# Single-residue edits to a minibinder against CcmA

The target was CcmA from Rhodobacterales, an integral membrane protein involved in cell shape determination.

Target sequence: MQTSSAQPSQQDRPAAGGGRSHFAAGAKIKGDLTVPGLIELLGELDGTVQADAIVIEAAGTVTGDLKADSITIKGRFEGRINGGAVKLLSGAKVSGEISYSSLNIESGAEVNSSCTRTG

Starting binder sequence: NNEPYPFKFNIEIEFATREAAEDMLRYIAEMARLTRRDEYRSFAQAYAEASVQPEIKAEFEALARRLQ

Backbone model:
């Protein structure tokens, strides 16, 4: 519909402040991660992530616990999500538990989880 | 809904292949040039701290120095 031009990289940043963390495909991360701002996960993570915003990219695979004001999943997740706004995009594969204040599930997402609105 | 502070890295990062590490080094260097944002220097430092493979760790340390 629209001929939106390519944006500078800053246009996709949330107004949450803080930096942007990017974890490449092929990276395997184990442990607990708390960061301000946005975290993009393209590799494998086993553990806990807390940030202002979390994006699991299409190549990303995460097992464990996520907590953030905004969580977007394009890839695979198993475990618990404690979000505010949760978006599961087409191609996402999510299982476990989702707690949210708002939930958007695109057509084509595979969701095999309990979903509980908390606010 | 946690505060954005404190900043905590209790993680270990292992790259499955050297190519994966080189891709990440290239990504950080490219984004630092394109955006001119100081956060990519901090990101390189975070990767250096978390990497468990000594030679890869040293490369992220060198990248962080180049971005200052």

All structures and changes in binding described here were predicted by computation, and none was measured experimentally.

## Histidine in place of Pro6

With histidine in place of Pro6, in a binder loop, the modelled interaction was essentially unchanged. Neither this design nor the starting binder could be placed reliably on the target, so there were no contacts to interpret. The starting binder remained the current lead.

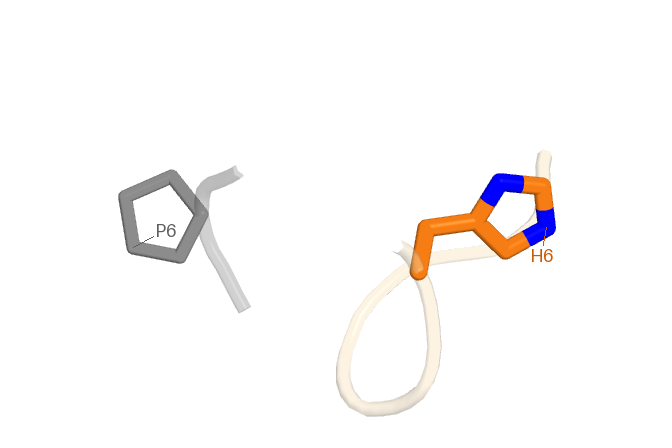
Histidine (orange) in place of Pro6 (gray), with the old binder laid onto the new pose; target residues, blue in other close-ups, are too distant to appear. Here and below, any dashes link polar atoms that lie close in one sampled model; the text follows the consensus of the predictions, so the two can differ.

## Valine in place of Asn10

Valine in place of Asn10, in the binder's first strand, weakened the modelled interaction and was dropped. Valine generally suits strands, but the binding geometry remained uncertain and offered no explanation for the loss.

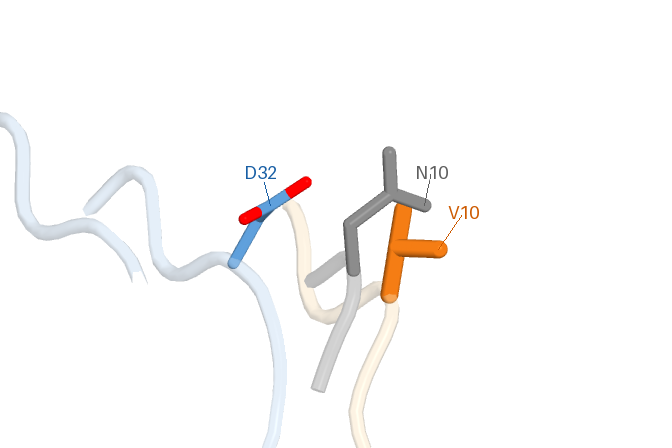
Valine in place of Asn10, beside target Asp32.

## Tyrosine in place of Asn10

The modelled interaction also got weaker with tyrosine in place of the binder's Asn10, again without a dependable pose. The two results suggested that a small polar side chain suited this position better than a branched or aromatic one. Asn10 stayed.

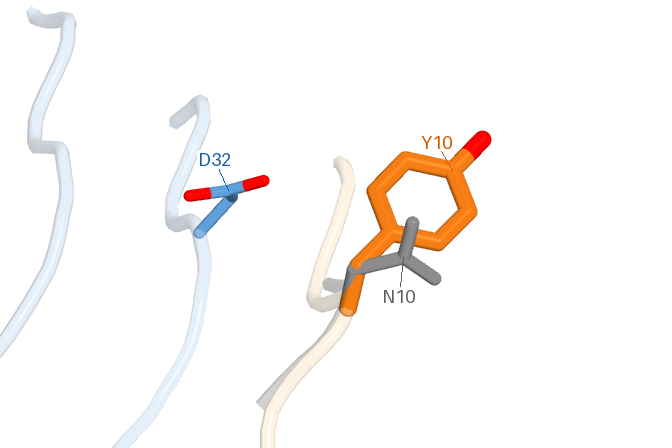
Tyrosine in place of Asn10, beside target Asp32.

## Alanine in place of Ile11

Alanine in place of Ile11, in the same binder strand, made the modelled interaction stronger. The previously uncertain complex took on a defined arrangement, with Ala11 resting against target Gly31. Glycine lacks a side chain, and a methyl group probably allowed a close approach to the target backbone that isoleucine had obstructed. This design became the current lead.

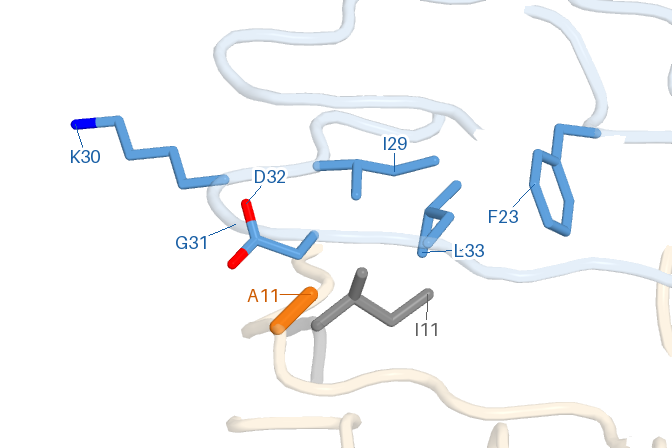
Alanine in place of Ile11, with target Phe23 and Ile29 through Leu33.

## Isoleucine in place of Tyr5

Putting isoleucine in place of the binder's loop residue Tyr5 left the modelled interaction about the same. Tyrosine had touched target Pro36, whereas isoleucine also reached target Thr34, Ala51 and Asp52. The broader footprint brought no evident benefit, and the edit was not kept.

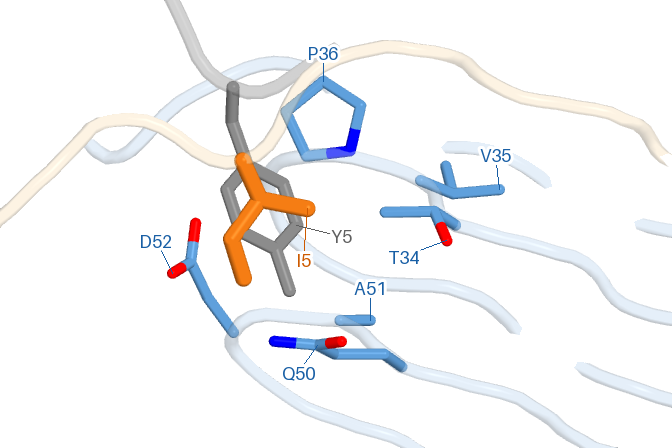
Isoleucine in place of Tyr5, with the old binder laid onto the new pose, near target Thr34, Pro36, Ala51 and Asp52.

## Tryptophan in place of Tyr27

The modelled interaction held steady with tryptophan in place of Tyr27, in the binder's first helix. Tyrosine had hydrogen-bonded to the backbone of target Arg20 and leaned on target His22. Tryptophan gave up that bond, formed one to His22, and lay against target Ser21 and His22. The trade appeared to be even, and Tyr27 was retained.

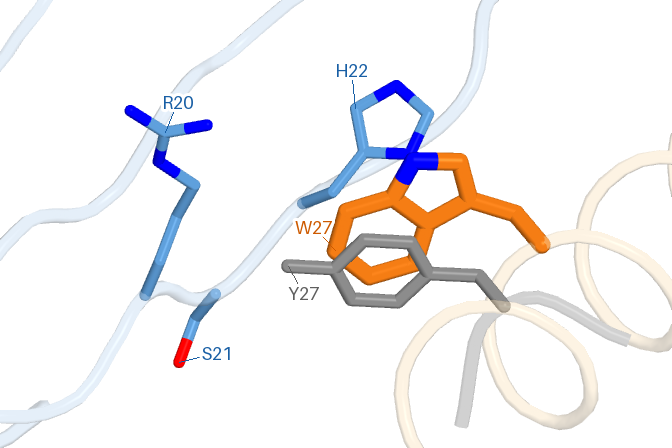
Tryptophan in place of Tyr27, with target Arg20, Ser21 and His22.

## Phenylalanine in place of Tyr40

Phenylalanine in place of Tyr40, in the binder's second helix, gave a weaker modelled interaction. Tyrosine had hydrogen-bonded to the backbone of target Arg20, and after the edit the binder's placement became uncertain. Because the two residues differ only by a hydroxyl, that group probably served as an anchor. The current lead kept Tyr40.

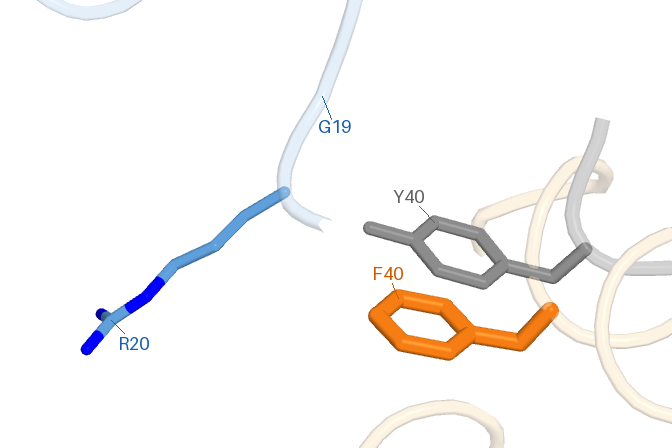
Phenylalanine in place of Tyr40, near target Gly19 and Arg20.

## Valine in place of Ala11

With valine in place of the binder's Ala11, the modelled interaction weakened. Alanine had touched only target Gly31, while valine met the whole target stretch from Ile29 to Leu33. Elsewhere, binder Phe43 lost contact with target Phe23. Like isoleucine, valine may have been too bulky here, disturbing the nearby fit despite touching more residues. Ala11 stayed.

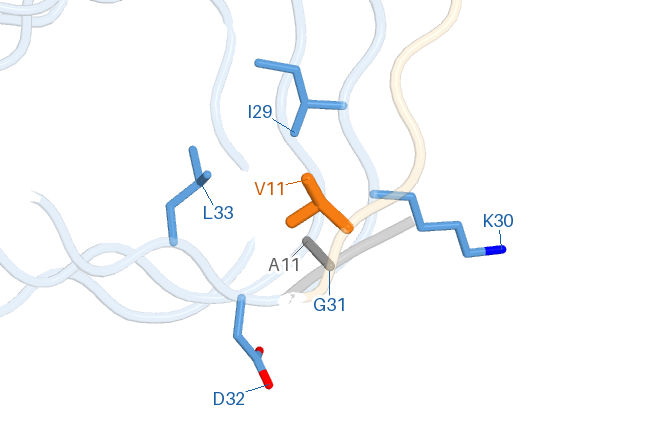
Valine in place of Ala11, along target Ile29 through Leu33.

## Tyrosine in place of Glu39

The modelled interaction grew stronger with tyrosine in place of Glu39, in the binder's second helix. Glutamate had made only a hydrogen bond to the backbone of target Gly19. Tyrosine preserved that link, added hydrogen bonds to target Ser21 and the Pro36 backbone, and packed against target Gly18, Gly19 and Pro36.

A flat ring with a polar tip plausibly suited this glycine- and proline-lined surface, covering it while pairing with exposed polar groups. Binder Phe9 also gained contact with target Val35. This design became the current lead.

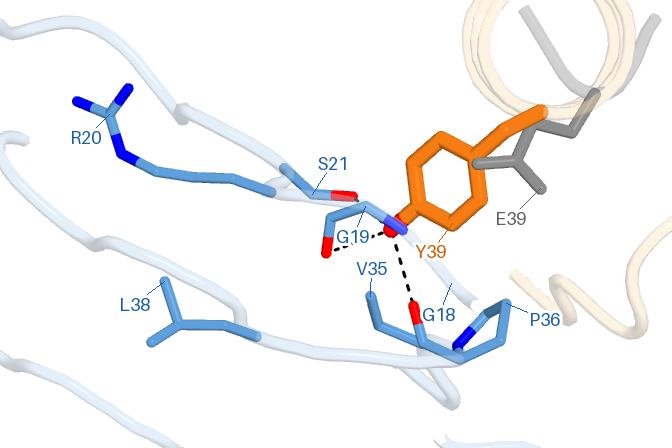
Tyrosine in place of Glu39, among target Gly18 through Ser21, Val35, Pro36 and Leu38.

## Glutamine in place of Phe7

Glutamine in place of the binder's loop residue Phe7 weakened the modelled interaction. Phenylalanine had covered target Val35 and Pro36, but glutamine reached only Pro36. Binder Tyr5 picked up target Thr34 and Val35, while binder Met24 lost target Phe23 and Ala24. A polar amide was probably a poor substitute for a ring on the nonpolar valine and proline patch. The edit was discarded.

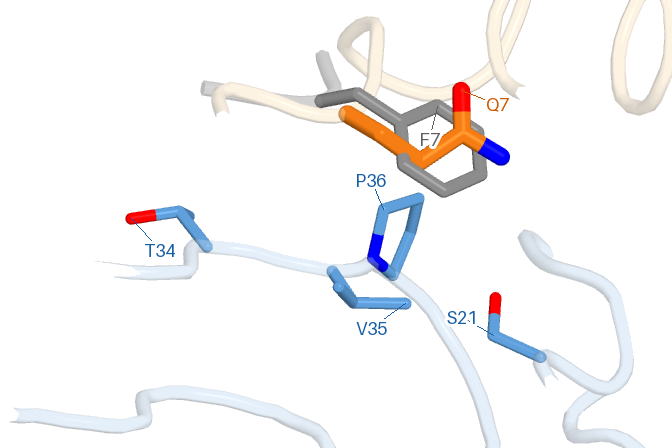
Glutamine in place of Phe7, with target Ser21, Thr34, Val35 and Pro36.

## Glutamine in place of Met24

Glutamine in place of Met24, in the binder's first helix, made the modelled interaction much stronger. Methionine had lain against target His22, Phe23 and Ala24. Glutamine still touched Ala24 and now hydrogen-bonded to the backbone of both His22 and Ala24.

Glutamine has a similar reach to methionine, but its amide both donates and accepts hydrogen bonds, so it likely satisfied backbone groups that methionine had merely covered. Although binder Phe9 lost contact with target Val35, this design took over as the current lead.

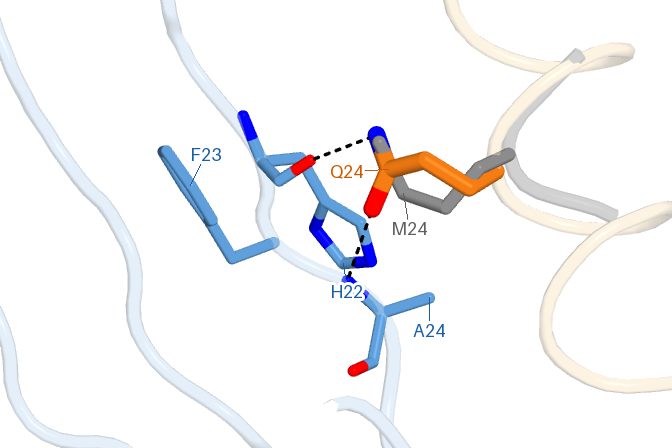
Glutamine in place of Met24, with target His22, Phe23 and Ala24.

## Aspartate in place of Asn10

Aspartate in place of the binder's Asn10 made no appreciable difference to the modelled interaction. The backbone-to-backbone hydrogen bond with target Asp32 persisted, though two negative charges now lay close together, and binder Tyr5 gained contact with target Gly18. Preserving the strand pairing and a small polar side chain may have mattered more than any repulsion. The edit was not adopted.

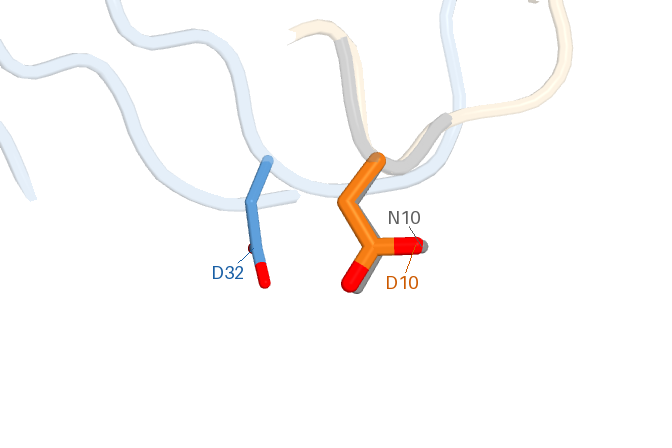
Aspartate in place of Asn10, beside target Asp32.

## Aspartate in place of Arg36

With aspartate in place of Arg36, in a binder loop, the modelled interaction strengthened. Neither residue touched the target consistently, so direct contacts did not explain the gain. Binder Phe9 regained target Val35, and binder Tyr39 lost its bond to the target's Gly19 backbone. An indirect effect on loop shape or overall charge was possible. The edit was carried forward.

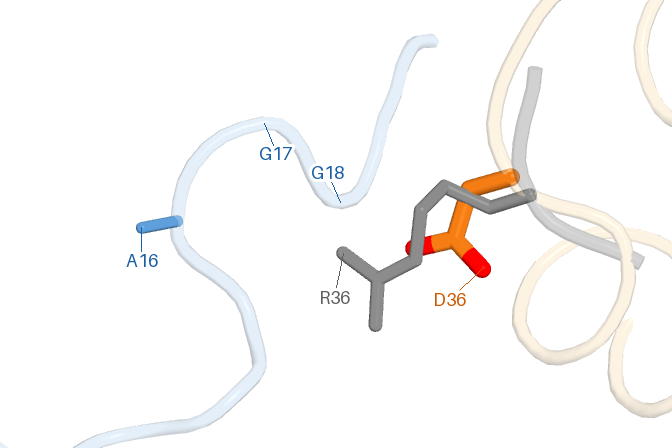
Aspartate in place of Arg36, with target Ala16, Gly17 and Gly18.

## Tryptophan in place of Phe9

The modelled interaction got weaker with tryptophan in place of Phe9, in the binder's first strand. Both rings sat against target Phe23, Leu33 and Val35, and tryptophan added a hydrogen bond to the target's Thr34 backbone. Binder Tyr39 also recovered its bond to target Gly19 and touched target Arg20. These additions did not account for the decline, though the larger ring may have strained the fit. Phe9 was kept.

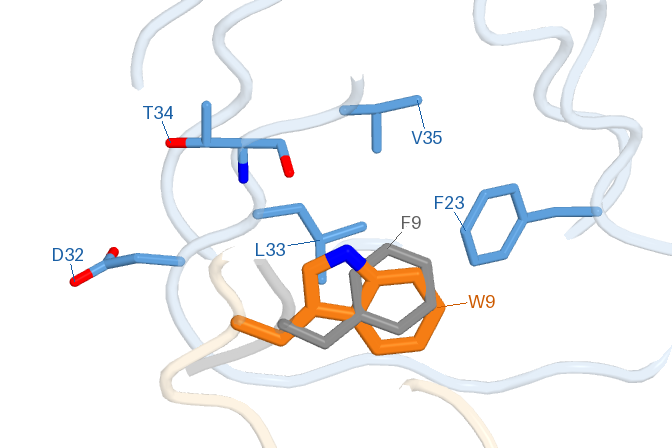
Tryptophan in place of Phe9, with target Phe23 and Asp32 through Val35.

## Asparagine in place of Glu3

Asparagine in place of Glu3, in the binder's N-terminal loop, left the modelled interaction much as it was. Neither side chain made lasting contact with the target, consistent with a peripheral position. Binder Tyr39 regained its bond to the backbone of target Gly19, but the current lead did not change.

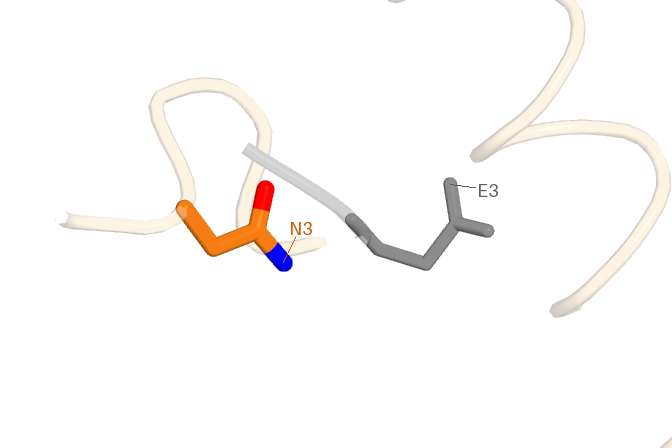
Asparagine in place of Glu3, with the old binder laid onto the new pose and no target residue near enough to draw.

## Isoleucine in place of Tyr47

Isoleucine in place of Tyr47, in the binder's second helix, strengthened the modelled interaction. Both residues touched target Phe23, and the differences arose elsewhere. Binder Ile13 now also reached Phe23, binder Ala16 packed against target Gly26, and binder Tyr39 bonded again to the target's Gly19 backbone. The smaller nonpolar side chain may have let the surrounding binder settle closer. The edit was kept.

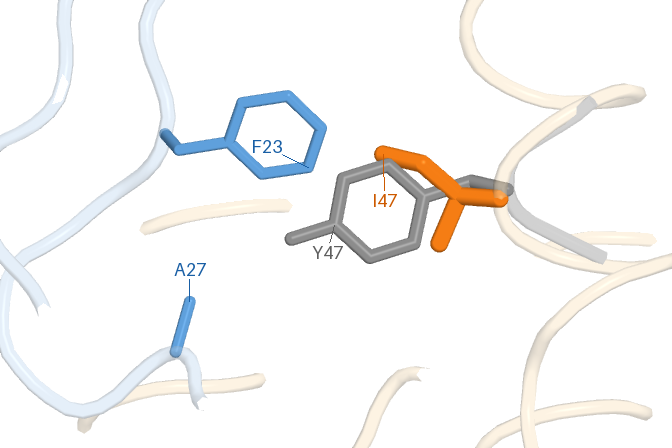
Isoleucine in place of Tyr47, with target Phe23 and Ala27.

## The final design and what the predictions favored

The last design was the best overall, carrying Ala11, Gln24, Asp36, Tyr39 and Ile47. Its modelled interaction was far stronger than that of the starting binder, and its interface was predicted with confidence.

Final binder sequence: NNEPYPFKFNAEIEFATREAAEDQLRYIAEMARLTDRDYYRSFAQAIAEASVQPEIKAEFEALARRLQ

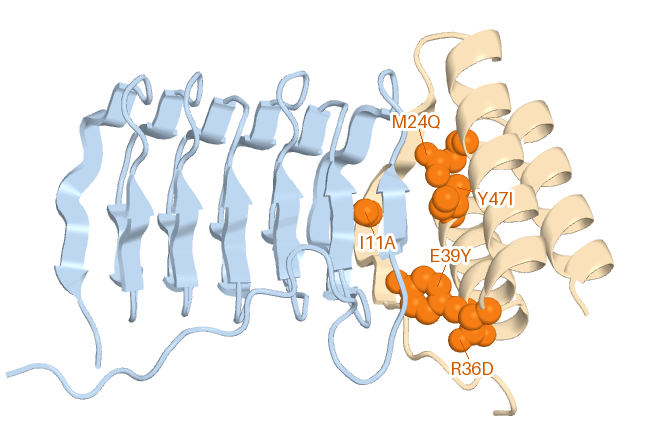
The final complex, with the target pale blue, the binder pale orange and side chains that differ from the start as orange spheres.

The predictions favored a binder that paired along a target strand, with the backbones of binder Lys8, Asn10, Glu12, Glu14 and Ala16 bonded to those of target Thr34, Asp32, Lys30, Lys28 and Gly26, respectively. Within this stretch, they preferred a small polar residue at position 10 and alanine at 11.

Nonpolar side chains were favored over the target's hydrophobic patches: binder Phe9, Ile13, Phe43 and Ile47 around target Phe23, and binder Phe7 on target Val35 and Pro36. The target backbone from Gly19 to Ala24 called for hydrogen-bonding side chains, notably binder Gln24, Tyr39 and Tyr40, with tyrosine or tryptophan tolerated at 27. Aspartate was preferred to arginine at binder position 36, for unclear reasons.

The predictions argued against extra bulk at binder positions 9, 11 and 47, valine or tyrosine at 10, glutamine at 7, and removal of the Tyr40 hydroxyl. They rewarded side chains of fitting size and polarity more reliably than additional contacts alone.